# Editing a minibinder against a deazaflavin-dependent oxidoreductase

The target is a nitroreductase family deazaflavin-dependent oxidoreductase from Crenarchaeota archaeon 13_1_40CM_3_53_5.

Target sequence: MHSQHEGDEGLNTQRFLSASHTFWYRASGGRILTKMHGADVLLLTTTGRKTGKKRTTPLIYVQDGDNLAIVASNGGRDRDPTWWTNLQHNPRAQVQVKRERKTMTAEKAGPEDNVRLWSMLTKAYPAYDDYQKKTKRTIPIVILRPGSE

Starting binder: SEEEREEARNEAFDELIDFIAEKGLDDLLEKYIGFYPSDEDISEFVEILKEYGIELSFEIARSFFEAAQEQ

All structures and binding effects here are computed, not measured, so they may be mistaken.

## 1. D26N

D26N is expected to hurt. In the baseline, the best design so far, Asp26 of binder helix 2 lies against the target's loop residues Ile32 and Leu33 and hydrogen-bonds to the Leu33 backbone. The variant has no reliably modelled pose. Asparagine keeps the shape but loses the charge, which may weaken that hydrogen bond.

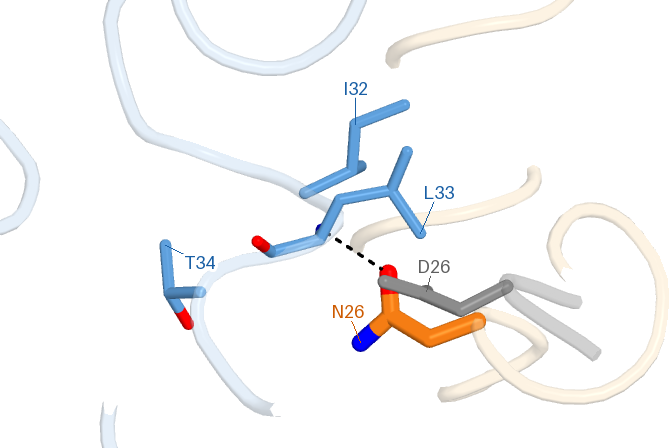
D26N beside target Ile32, Leu33 and Thr34, with the old side chain gray, the new one orange and target residues blue. Only one of the repeated predictions is pictured each time, with dashes for its possible hydrogen bonds; the text counts only contacts that most of the models share.

## 2. F13K and A68G

Together, F13K and A68G are predicted to be strongly deleterious. Binder Phe13, in helix 1, covers target Phe23, Trp24 and Ala27, while Ala68, in helix 4, touches the same Phe23. The variant cannot be placed with confidence. Lysine brings charge to a nonpolar patch, and glycine removes a methyl group and tends to loosen helices, so either could be responsible.

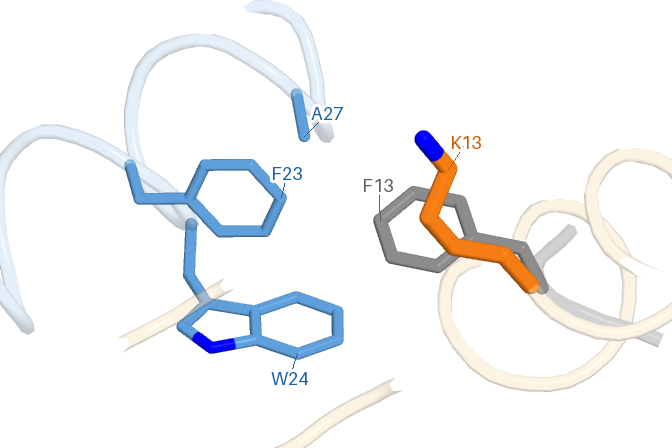
F13K with target Phe23, Trp24 and Ala27.

## 3. L29D and F35Y

The pair L29D and F35Y is expected to hurt badly, and leaves the binding mode uncertain. Leu29 in binder helix 2 rests on target Trp24 and Leu33, whereas the binder's loop residue Phe35 only grazes target Phe16 and Leu17. Burying a carboxylate is costly, making L29D the likelier cause, though the edits are not separated.

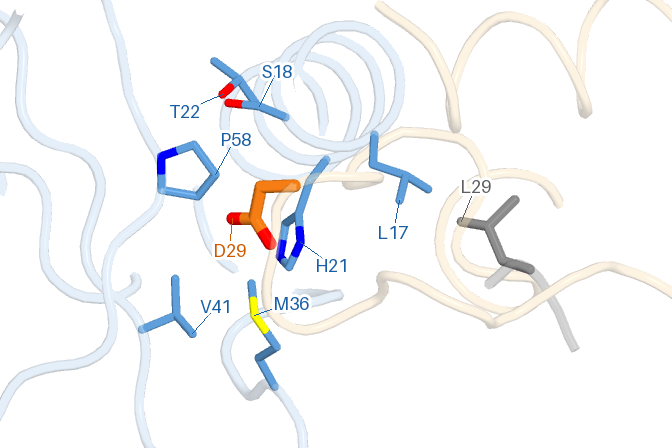
L29D overlaid on the baseline pose, with target residues including Leu17, His21 and Thr22.

## 4. I20F

On its own, I20F is predicted to be highly deleterious. Ile20 of binder helix 1 meets target Ile32, and with phenylalanine no dependable complex emerges. Both side chains are hydrophobic, so the trouble is probably the ring's size and flat shape.

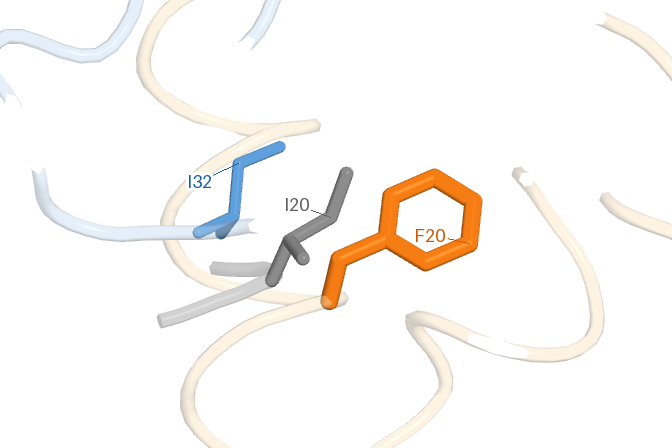
I20F next to target Ile32.

## 5. A8L and A68F

Combining A8L with A68F is expected to hurt a great deal. Ala8 in binder helix 1 has no lasting contact with the target, while Ala68 sits against target Phe23. The variant's pose is unresolved. A ring replacing that methyl group could crowd the target helix, but an effect of Leu8 cannot be excluded.

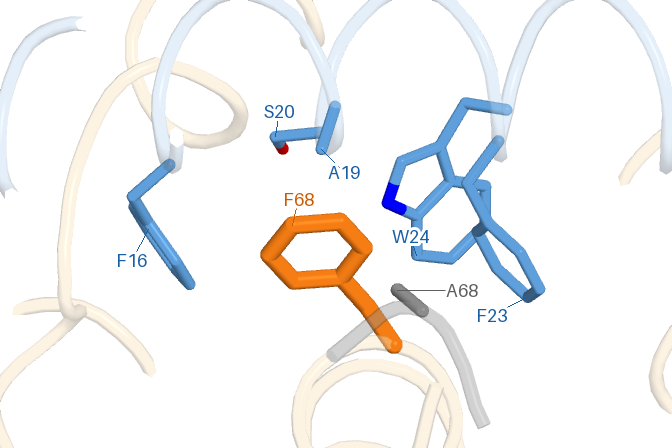
A68F among target Phe16, Ala19, Ser20, Phe23 and Trp24.

## 6. I17W

The prediction for I17W is strongly deleterious. From binder helix 1, Ile17 reaches target Trp24, Ser28 and Ile32, where the target helix gives way to a loop. The much larger indole probably does not fit this corner, and the variant finds no convincing position.

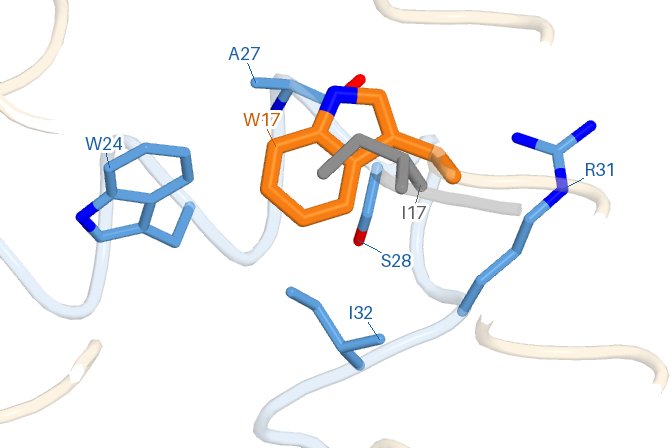
I17W with target Trp24, Ala27, Ser28, Arg31 and Ile32.

## 7. D18Y and F35W

This variant, with D18Y and F35W, is expected to hurt. Asp18 in binder helix 1 forms a salt bridge with target Arg31, which neutral tyrosine cannot reproduce. Tryptophan meanwhile enlarges binder residue 35, at the fringe of the interface. With no trustworthy pose, the lost charge pair is a plausible but unproven explanation.

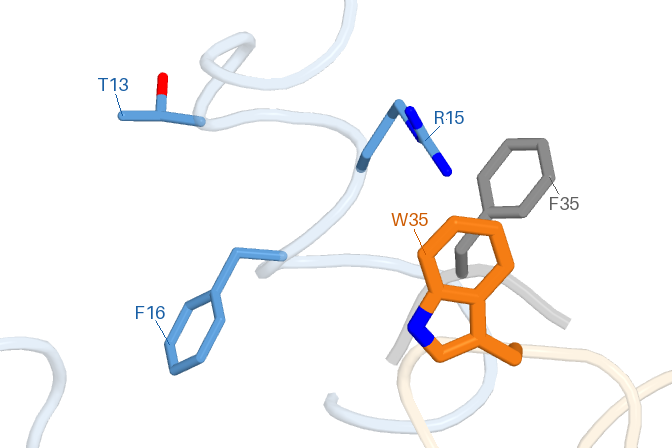
F35W near target Thr13, Arg15 and Phe16.

## 8. L29Y and F64W

L29Y with F64W is predicted to be severely deleterious. Binder Leu29 and Phe64, the latter in helix 4, both press on target Trp24. The variant's placement is unreliable, perhaps because enlarging either neighbour leaves too little room for that tryptophan.

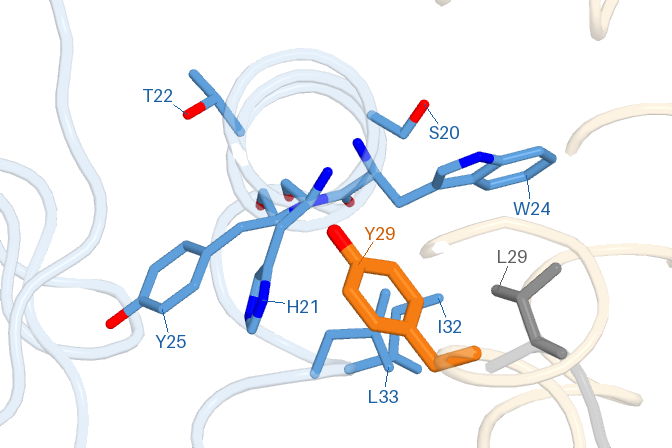
L29Y superimposed on the baseline pose, with target residues including Trp24, Ile32 and Leu33.

## 9. I33Q

The single edit I33Q is expected to hurt greatly. Ile33 in binder helix 2 is another of the nonpolar side chains around target Trp24. Glutamine yields no well-defined complex, plausibly because its amide would be shielded from water without gaining a hydrogen-bond partner.

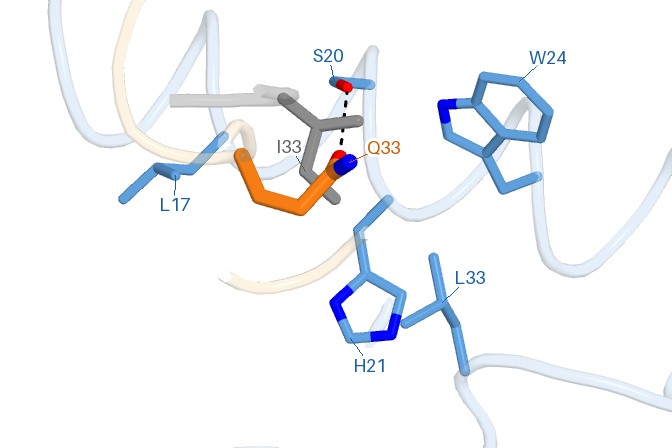
I33Q with target Leu17, Ser20, His21, Trp24 and Leu33.

## 10. L29F

L29F is predicted to be strongly deleterious. Binder Leu29 fits against target Trp24 and Leu33, and no firm pose survives its replacement. This variant isolates the position and keeps it hydrophobic. Together with the aspartate and tyrosine variants, it suggests a need for leucine's shape as well as its nonpolar character.

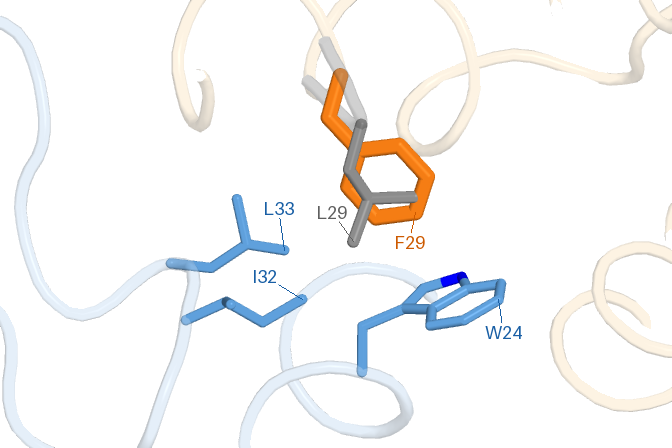
L29F beside target Trp24, Ile32 and Leu33.

## 11. F64L

We find that F64L is expected to hurt. Binder Phe64 sets an aromatic ring against target Trp24, and the smaller leucine, whose pose is uncertain, may leave a gap. Since the tryptophan-bearing variant also fares poorly, phenylalanine may be about the size this space accepts.

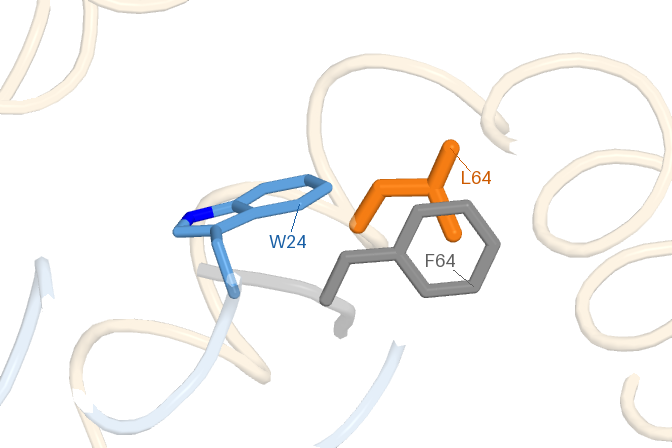
F64L next to target Trp24.

## 12. D26L

For D26L, the predicted effect is highly deleterious, with no credible docking. Leucine could in principle lie against target Ile32 and Leu33, but its side chain cannot hydrogen-bond to the Leu33 backbone. The milder loss with asparagine, which can still accept a hydrogen bond, fits the idea that this polar link matters.

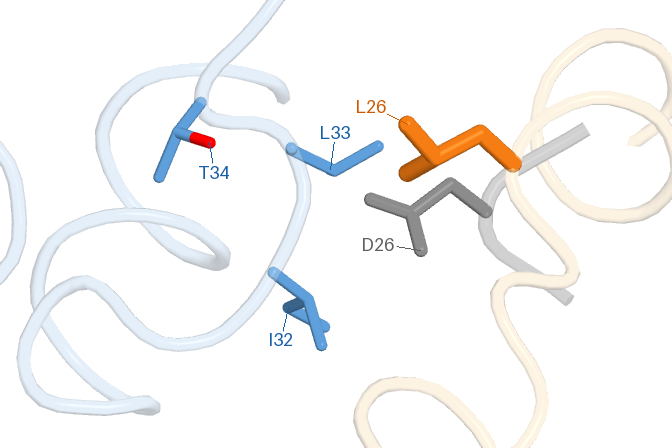
D26L laid onto the baseline pose, with target Ile32, Leu33 and Thr34.

## 13. G34A and Y36P

G34A and Y36P together are predicted to be beneficial. Gly34 in binder helix 2 only brushes target Phe16 and Leu17, and alanine extends that light contact to target Thr13. In the following binder loop, Tyr36 hardly reaches Phe16, whereas Pro36 settles against its ring.

Proline often stacks well on aromatic rings, and both edits restrict the backbone, which may steady this part of the binder. Their contributions cannot be separated. Both carry forward into the new baseline.

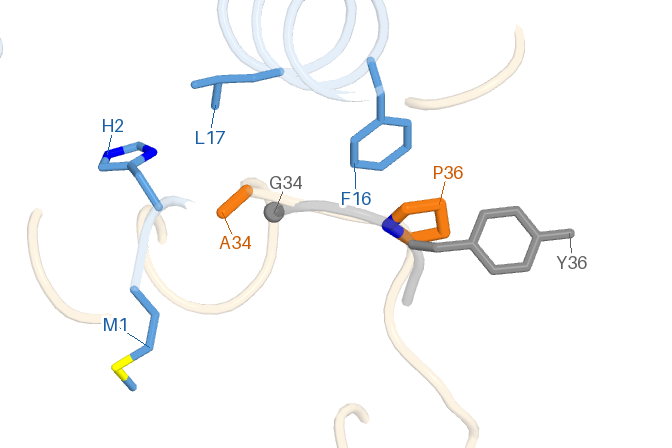
G34A and Y36P with target Met1, His2, Phe16 and Leu17.

## 14. A68L and Q69E

Relative to the new baseline, A68L with Q69E is expected to hurt. In binder helix 4, Leu68 reaches target Phe16 and Ser20 as well as the Phe23 that alanine touches. Next door, Gln69 rests on target Phe16, but Glu69 has no persistent target contact. The charged side chain may prefer water, or leucine may crowd the surface. Wider contact at one position does not guarantee a better design.

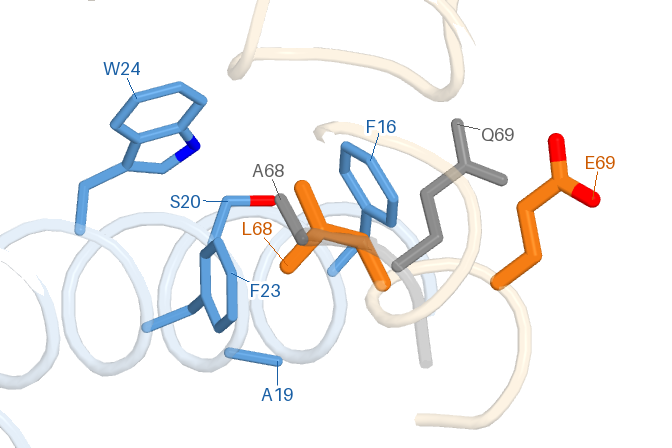
A68L and Q69E with target Phe16, Ala19, Ser20, Phe23 and Trp24.

## 15. F13V and L29W

A strongly deleterious effect is predicted for F13V with L29W, and the pose becomes indeterminate. Valine is short and a poor helix former, so it may not replace binder Phe13 against target Phe23, Trp24 and Ala27. Tryptophan puts another ring at binder position 29, beside target Trp24 and Leu33, where phenylalanine alone is already damaging. The result therefore says little about valine.

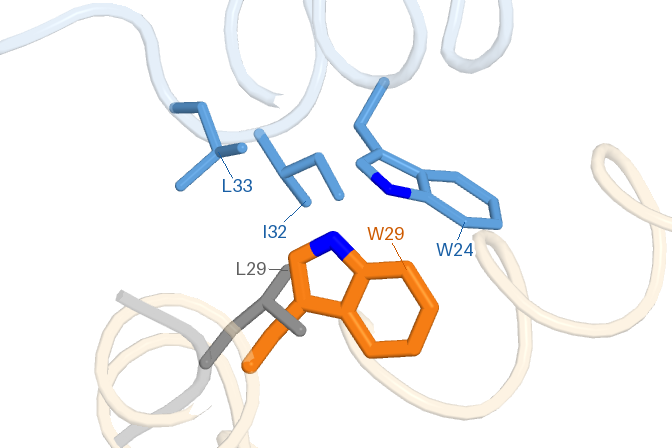
L29W beside target Trp24, Ile32 and Leu33.

## 16. L29D and F35Q

Pairing L29D with F35Q is expected to hurt severely. Aspartate again replaces the binder leucine facing target Trp24 and Leu33, while glutamine removes a ring that only skims target Phe16. The complex cannot be modelled confidently. Both L29D variants suffer large losses, which points to the aspartate, although position 35 is never tested alone.

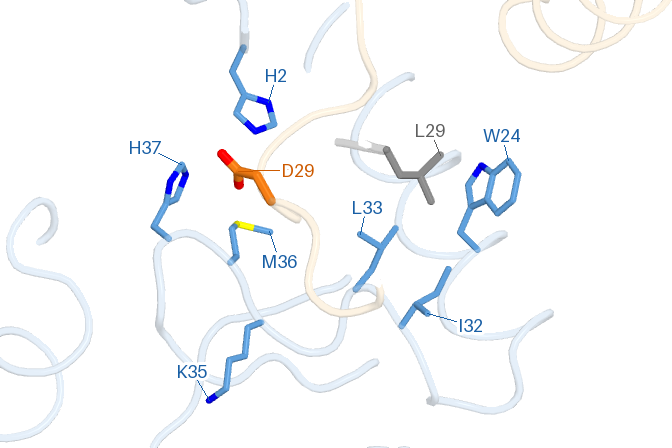
L29D overlaid on the baseline pose, with target residues including Trp24, Ile32 and Leu33.

## 17. F13L

F13L is expected to help. Binder Leu13 keeps the contacts with target Phe23 and Trp24 but gives up Ala27, which binder Ile17 now reaches. Elsewhere, binder Ile33 gains target Leu17, binder Gln69 hydrogen-bonds to target Ser20, and binder Phe65 loses touch with Trp24.

These scattered changes suggest that a smaller side chain, still nonpolar and well suited to a helix, lets the binder seat itself a little differently. F13L joins the baseline.

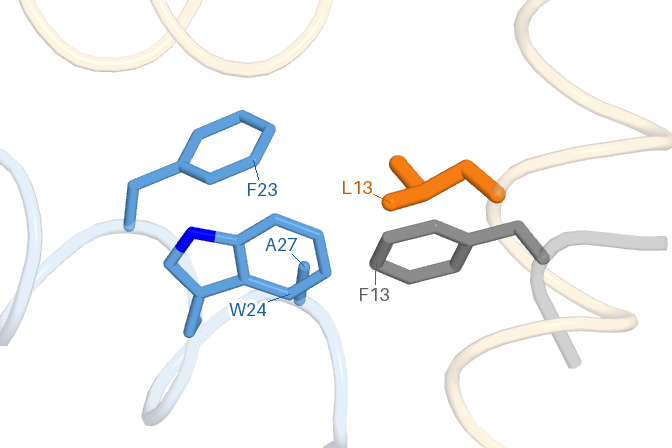
F13L with target Phe23, Trp24 and Ala27.

## 18. L13E and E30V

The combination of L13E and E30V is predicted to be highly deleterious. Glutamate puts a charge where binder Leu13 meets target Phe23 and Trp24. Valine shortens the helix 2 side chain that lies along target Leu33 and may weaken that binder helix. No reliable pose remains to distinguish these effects, though the lysine variant also argues against charge at position 13.

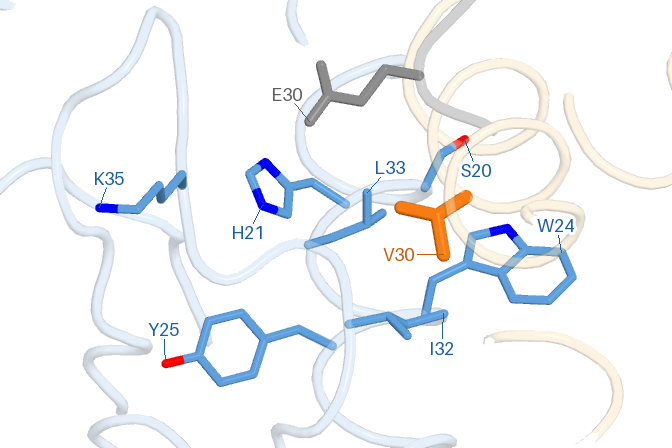
E30V superimposed on the baseline pose, with target residues including Trp24, Ile32, Leu33 and Lys35.

## The resulting design

The best design carries F13L, G34A and Y36P. It is predicted to bind far better than the starting binder, with a confidently modelled interface.

Final binder: SEEEREEARNEALDELIDFIAEKGLDDLLEKYIAFPPSDEDISEFVEILKEYGIELSFEIARSFFEAAQEQ

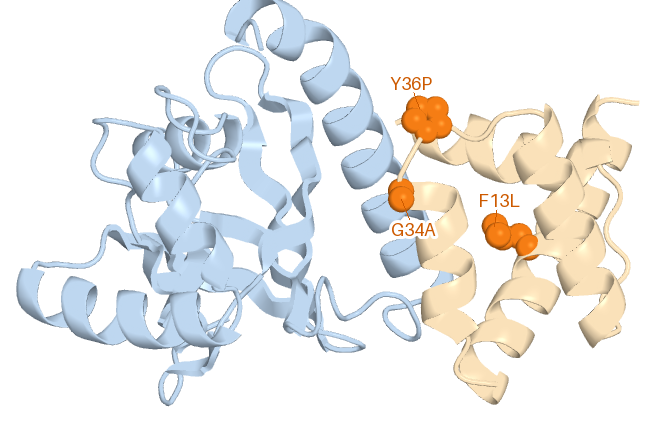
The whole final complex, with the target pale blue, the binder pale orange and side chains that differ from the start as orange spheres.

## What this target wants

The predictions favor a closely fitted, nonpolar surface around target Trp24, formed by binder Leu13, Leu16, Ile17, Leu29 and Phe64. Leucine is preferred at 13 and 29, isoleucine at 17 and phenylalanine at 64. Isoleucine is also favored at 20, against target Ile32, and at 33, which finally faces target Leu17 and Ser20.

Around this core, the models favor binder Asp26 for its hydrogen bond to the target's Leu33 backbone. With less certainty, they support keeping binder Asp18 opposite target Arg31, Ala68 against target Phe23, and Gln69 hydrogen-bonded to target Ser20 and the Phe16 backbone. Binder Ala34 and Pro36 are favored as a pair, with the proline on target Phe16.

The predictions argue against aromatic rings at binder positions 17, 20 and 29, a polar side chain at 33, and replacing Asp26. Charge at 13 or 29 also looks unfavorable, although it appears only in paired edits. On this largely hydrophobic site, a matching shape is expected to count for more than added bulk.